The target was an HD domain-containing protein, with this sequence: MIPSVKRCFNLMEIHRMPEHIMNHSVMVAKIARLLTRSLESGGYVLSVERATAGALLHDIGKISALKAGGDHCELGRMICLEEHCDEIAEIVSRHVRFAATAIPETISEEEIVYYSDKRVKHDQVVPLEERLDYIIERYGRNNDKIKELIRANFSMCRVVEERLFSTLSFGPDAISSLAAGEILPLD

The starting binder was a nanobody, numbered here sequentially along its chain: EVQLLESGGGEVQPGGSLRLSCAASGFTVSDDDMSWYRQAPGKQREWVSVIFKSGKTFYAESVKGRFTISRDNAKNTLYLQMSSLRAEDTAVYYCAKLNSGKGNNGLYWGQGTLVTVKP

Predicted starting complex, target first:
Amino acid sequence: MIPSVKRCFNLMEIHRMPEHIMNHSVMVAKIARLLTRSLESGGYVLSVERATAGALLHDIGKISALKAGGDHCELGRMICLEEHCDEIAEIVSRHVRFAATAIPETISEEEIVYYSDKRVKHDQVVPLEERLDYIIERYGRNNDKIKELIRANFSMCRVVEERLFSTLSFGPDAISSLAAGEILPLD
Amino acid sequence: EVQLLESGGGEVQPGGSLRLSCAASGFTVSDDDMSWYRQAPGKQREWVSVIFKSGKTFYAESVKGRFTISRDNAKNTLYLQMSSLRAEDTAVYYCAKLNSGKGNNGLYWGQGTLVTVKP
Repeated sequence: MIPSVKRCFNLMEIHRMPEHIMNHSVMVAKIARLLTRSLESGGYVLSVERATAGALLHDIGKISALKAGGDHCELGRMICLEEHCDEIAEIVSRHVRFAATAIPETISEEEIVYYSDKRVKHDQVVPLEERLDYIIERYGRNNDKIKELIRANFSMCRVVEERLFSTLSFGPDAISSLAAGEILPLD
Repeated sequence: EVQLLESGGGEVQPGGSLRLSCAASGFTVSDDDMSWYRQAPGKQREWVSVIFKSGKTFYAESVKGRFTISRDNAKNTLYLQMSSLRAEDTAVYYCAKLNSGKGNNGLYWGQGTLVTVKP
């Protein structure tokens, strides 16, 4: 099933998500909700609920990964299956690197959440270039292979950005102000 | 109805050039995002290039600098200019319409055109 926003916050508490990761995930969810609603109004067949829940829970596996090692995307997918949130498990598993070898055939909630995550540094909306610089500084220092992989991922993310906004009436620079007005329904 | 017809494939020597064409009907190529994909024998279909409605173009790393995507709105035709061809470029090449109309997120595909780069 697709969990409600209220259920998503309950799951974050159950799985002991730190406040700073929760704040990040809330901002990602606001962007994902904004983009999904806007694309749906333009005629795309999408689920605002699926995108919102997927964004809220995208890092749910992060604490398990920090404690036991492993890939937080895959650990998060397994948590979603255990909690009977099967419909968002794919969003969670694919949020870091989306379709590294191909543009998706259709616009999907996975693509939207992947992109939304790359527009948030901590809990602030930032341009892709600023997010890229942050990730390289944090994880790519002194390792050219890691830098190359990060740059390749962000090159794909720029393609995703152009794809998502090609039919919207607003551009990527408007996300910060528009997402600030997005409200996550708790009922 | 949307139709896409690829042409221009054939056999070519390594280092050679080909231009693929995709004649579109049922829509205007400049109103949608258009792309090329390819599928080598025994492999998954992979993205090659895209031209967005805005005119911005993007390329897969494996073809960047060698392939050029373009369109001719008067002829309602998408092109892929391929140069410096390698054996690894051997594949069936597909034209695709990426933007969907209301109620359809999917793609429209052509039948494909075979490109063979001789060893």

All the structures and binding outcomes that follow were computed, and none was measured in an experiment.

The first variant, Ser54→Gly/Leu98→Ile, ranked lower than the starting design. In the binder's CDR2 loop, Ser54 had hydrogen-bonded to target Glu162, while Leu98 in CDR3 had only grazed target Arg163. Glycine had no hydroxyl to offer, which may have mattered, but the variant could not be placed reliably on the target, so the cause stayed open.

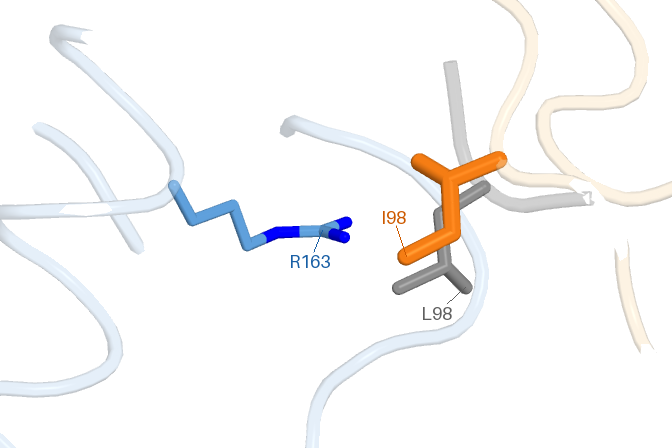
Leu98→Ile near target Arg163, overlaid on the earlier pose, with the old side chain gray, the new one orange and the target blue. In every panel, a dashed line is a polar contact in that particular model; only those that persist from model to model count as bonds in the text.

Next came Asp32→Ser/Lys102→Arg/Asn104→Ser, which was predicted to boost binding greatly and became the current lead. In CDR3, Lys102 had merely brushed target Gly43, whereas arginine hydrogen-bonded to the backbone of target Gly42 and lay against Tyr44. Its flat, hydrogen-donating guanidinium group plausibly suited a loop offering both a carbonyl and an aromatic ring. Binder position 32 made no lasting contact before or after, and position 104 traded a faint touch on target Val45 for one on Thr106.

The nanobody also shifted, bringing framework Tyr37 against target Ala102 and framework Trp47 against target Thr101, while binder Ser54 lost its hydrogen bond. No single edit could take the credit.

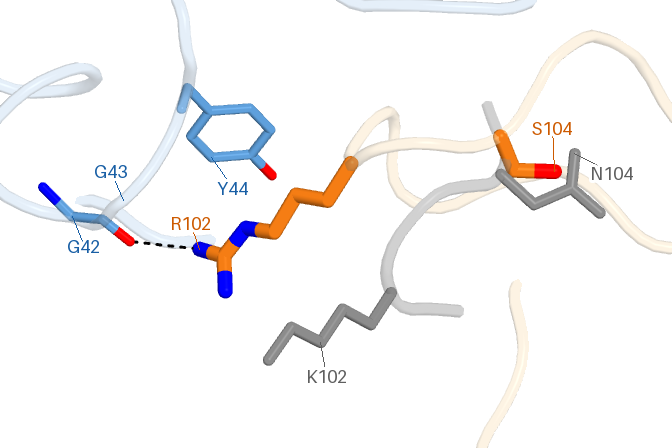
Lys102→Arg/Asn104→Ser with target Gly42, Gly43 and Tyr44, the old binder overlaid on the new pose.

The calculation strongly disfavored Val50→Pro/Leu98→Val/Arg102→Tyr. Binder Val50 and Leu98 had both rested on target Ile103, with Val50 also reaching target Val159. No dependable complex emerged, but proline may have distorted the strand, valine may have fallen short, and tyrosine may have missed arginine's bond to the target backbone.

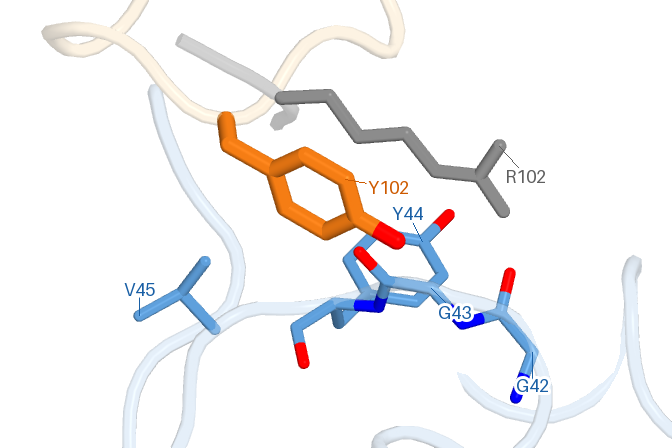
Arg102→Tyr beside target Gly42 through Val45, overlaid on the earlier pose.

Phe52→Leu/Ser54→Asn/Arg102→Lys ranked far below the current lead. The binder's Phe52 had spread its ring across Val159, Glu162 and Arg163 on a target helix. The variant's placement was uncertain, so the cost of giving up both that ring and the guanidinium at binder position 102 could only be inferred.

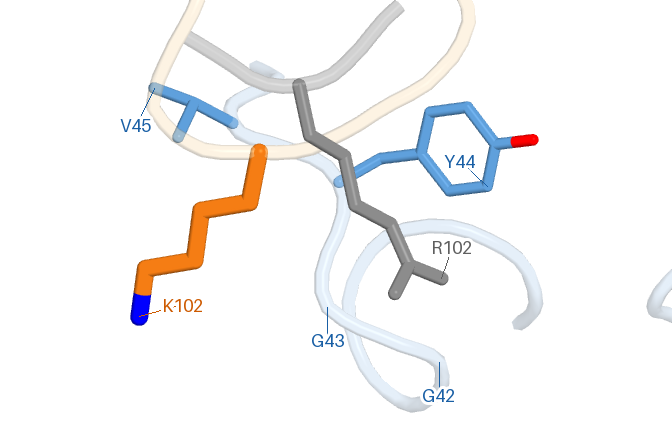
Arg102→Lys beside target Gly42 through Val45.

With Asn99→Gly/Ser104→Asn, both in CDR3, predicted binding diminished sharply. The old residues had scarcely met the target. Now the backbone of Gly99 hydrogen-bonded to target Glu105 and Arg163, and Asn104 leaned on target Thr106. Those local gains did not explain the result, although elsewhere binder Trp47 lost its packing against target Thr101, and binder Val50 came away from target Val159.

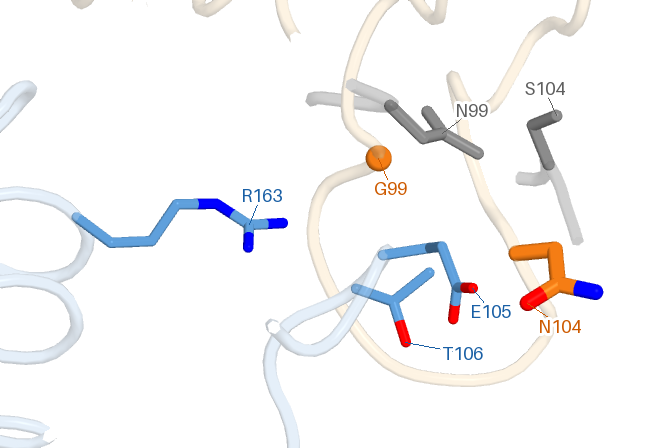
Asn99→Gly/Ser104→Asn with target Glu105, Thr106 and Arg163.

The variant Ser35→Asn/Phe58→Tyr/Asn99→Lys was heavily disfavored. In CDR2, Phe58 had covered target Arg158, Val159 and Glu162, but tyrosine kept only Val159, and the other edited positions lost their light contacts. The binder moved, gaining a salt bridge from its Arg45 to target Glu105 and hydrogen bonds to target Ser166. These apparently did not make up for lost packing, including the framework's hold on target Thr101 and Ala102.

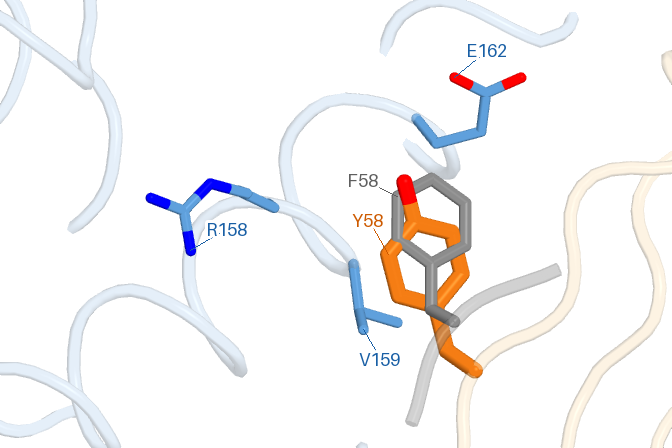
Phe58→Tyr with target Arg158, Val159 and Glu162.

Phe52→Leu/Arg102→Lys, this time with Ser54 unchanged, was predicted to diminish binding greatly. The nanobody settled in a different position, with its Leu52 against target Asp173 and Ala174 and its Lys102 just reaching target Gln124. That suggested the phenylalanine, the arginine or both had helped hold it at the earlier site.

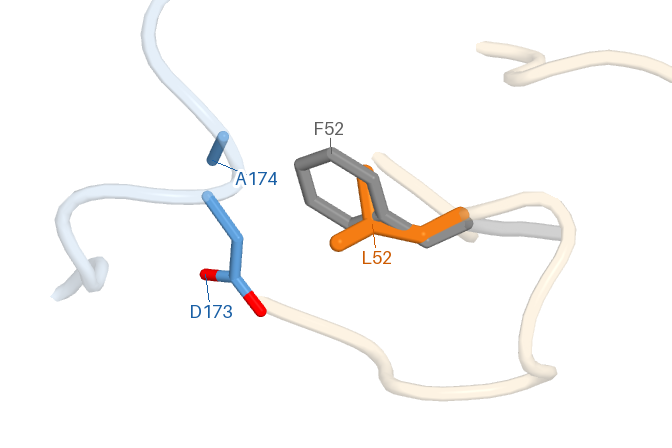
Phe52→Leu with target Asp173 and Ala174, the old binder overlaid on the new pose.

Then came Phe52→Asn/Ser54→Arg/Asn105→Thr, which ranked far lower and yielded no trustworthy arrangement. Binder Ser54 had only skimmed target Glu162, and binder Asn105 had had no regular partner. The clearest suspect was therefore position 52, where a small polar amide replaced a broad packing surface, though the bulky arginine could also have interfered.

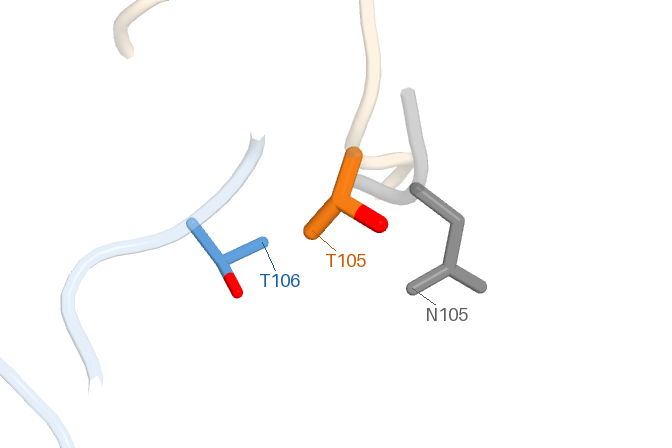
Asn105→Thr near target Thr106, overlaid on the earlier pose.

For Phe58→Tyr/Gly101→Leu, the prediction was greatly diminished binding. Binder Gly101 had sat at the edge of target Tyr44, where leucine may have lacked room or restricted the bend of CDR3. Tyrosine meanwhile added a hydroxyl to a ring already seated on the target helix. Without a reliable structure, either could have been responsible.

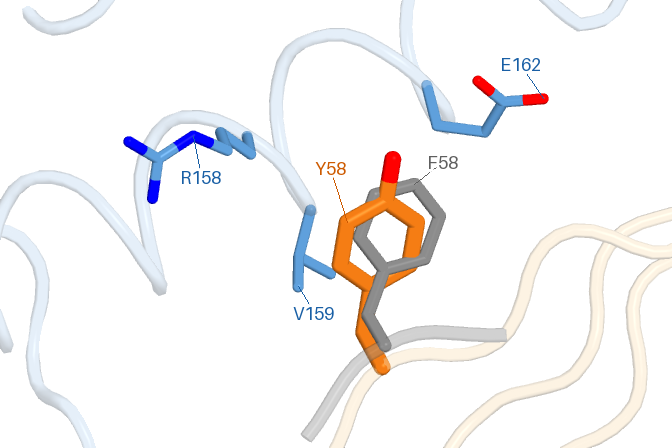
Phe58→Tyr beside the target helix at Arg158, Val159 and Glu162.

Leu98→Asp/Gly101→Arg/Asn105→Asp put new charges into CDR3 and was strongly disfavored by the calculation. Binder Leu98 had made a hydrophobic contact with target Ile103, and burying a carboxylate there would probably have been costly. The variant found no convincing fit, so its new contacts were unknown.

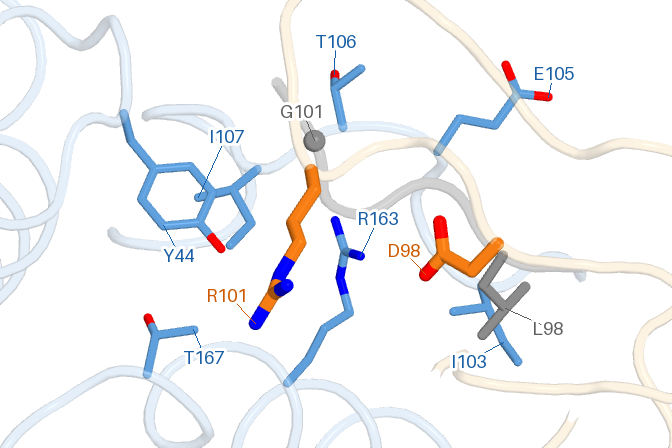
Leu98→Asp/Gly101→Arg among target residues including Tyr44, Ile103, Glu105 and Arg163, overlaid on the earlier pose.

The pair Val29→Ile/Phe52→Leu ranked much lower than the current lead, and its position on the target was unresolved. Val29, in CDR1, had made no persistent contact, and isoleucine was a conservative replacement. An effect on the nanobody's fold remained possible, but suspicion again fell on removing the Phe52 ring from the target helix.

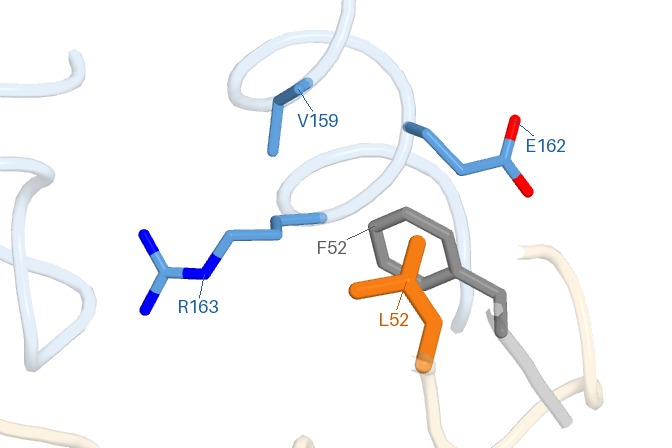
Phe52→Leu with target Val159, Glu162 and Arg163.

Gly106→His/Leu107→Arg, at the end of CDR3, was strongly favored and became the current lead. Binder Leu107 had hardly reached target Glu105. Arginine lay along that residue and hydrogen-bonded to the backbone of target Ile103 and Pro104. A long, positive donor plausibly suited this acidic loop, despite the like charge of target Arg163 nearby.

Binder His106 made no stable contact, though it may have shaped CDR3. Elsewhere, binder Asn99 gained packing and a hydrogen bond with target Glu105, and framework Glu46 met target Thr101.

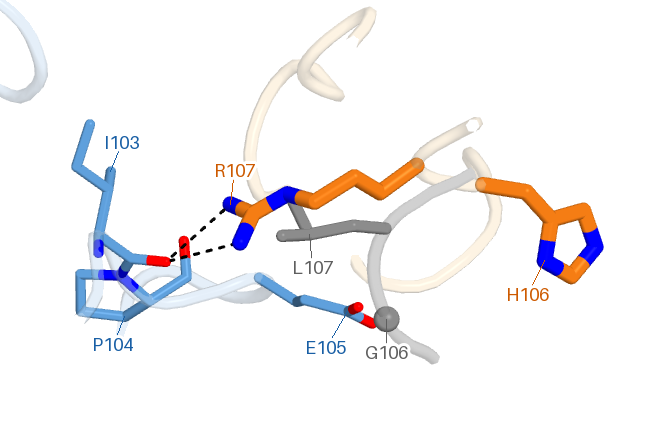
Gly106→His/Leu107→Arg with target Ile103, Pro104 and Glu105.

Against that design, Phe58→Tyr/Arg107→Leu was predicted to diminish binding substantially. Tyrosine kept the helix contacts and added a hydrogen bond to target Glu162. Leucine still touched target Glu105 but could not bond to the loop's backbone, and binder Ser100 and Gly101 lost their hydrogen bonds to target Tyr44 and Ile107, respectively. Arg107 may thus have braced much of CDR3, although every variant carrying Tyr58 had also fared poorly.

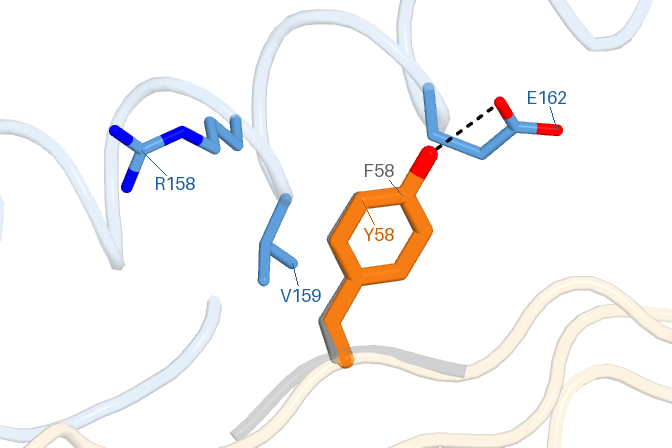
Phe58→Tyr alongside target Arg158, Val159 and Glu162.

Ser32→Asp/Asn105→Pro/Arg107→Leu ranked far lower, with no well-defined complex. Neither Ser32 nor Asn105 of the binder had consistently touched the target, which pointed toward the loss of arginine's hydrogen bonds. A stiffer loop from proline, or the restored negative charge in CDR1, could have contributed too.

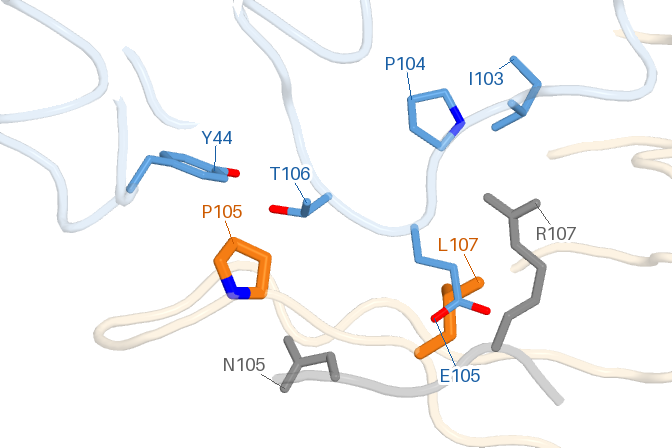
Asn105→Pro/Arg107→Leu with target Tyr44 and Ile103 through Thr106.

The edits Phe52→Tyr/Leu98→Met/Gly103→Asp were disfavored by a wide margin. In the current lead, Phe52 had sat against the target helix, while Leu98 and Gly103 had lightly touched target Ile103 and Thr106, respectively. Keeping an aromatic ring at position 52 was not enough in this combination, and the modelled complex was too uncertain to show why.

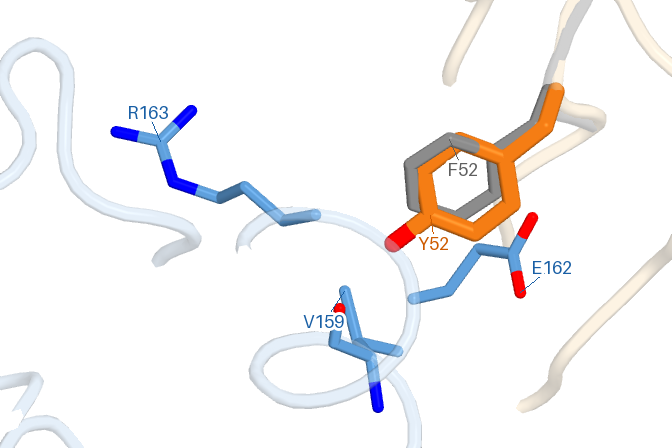
Phe52→Tyr with target Val159, Glu162 and Arg163, overlaid on the earlier pose.

The best design overall therefore carried Asp32→Ser/Lys102→Arg/Asn104→Ser/Gly106→His/Leu107→Arg. It ranked far higher than the start, and its interface was predicted with confidence.

Its sequence was: EVQLLESGGGEVQPGGSLRLSCAASGFTVSDSDMSWYRQAPGKQREWVSVIFKSGKTFYAESVKGRFTISRDNAKNTLYLQMSSLRAEDTAVYYCAKLNSGRGSNHRYWGQGTLVTVKP

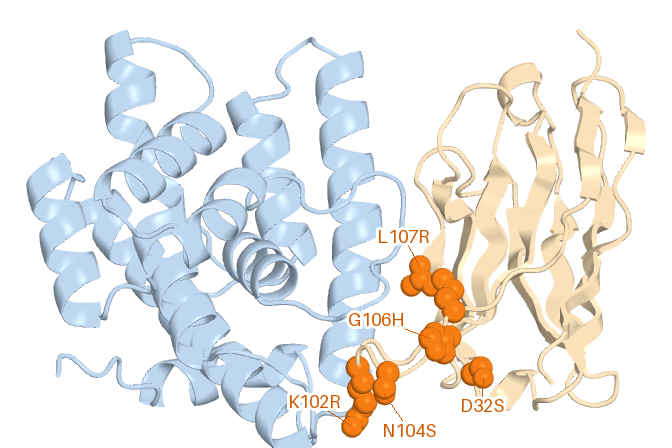
The whole final complex, with the target pale blue, the binder pale orange and the side chains that differed from the start as orange spheres.

So what did this target want from a binder? On its helix, the predictions favored hydrophobic and aromatic cover around Val159, supplied by binder Trp47, Val50, Phe52 and Phe58. Polar contacts lined that patch, with binder Lys56 forming a salt bridge to target Glu162 and binder Glu61 hydrogen-bonding to target Ser155. Framework Tyr37, Glu46 and Trp47 held the target loop from Thr101 to Ile103.

In CDR3, the predictions favored hydrogen bonds to the backbone of the target's loops. Arginine at binder position 102 reached target Gly42 beside Tyr44, arginine at 107 reached target Ile103 and Pro104, and asparagine at 99 reached target Glu105. They disfavored variants that replaced either arginine or either phenylalanine, even with a close relative, as well as those that introduced proline, altered binder Leu98 or Asn99, or enlarged binder Gly101. Because edits always came in groups, these preferences remained inferences for any one position. Across the variants, the predictions favored keeping the helix packing and the loop contacts together over gaining a new hydrogen bond at their expense.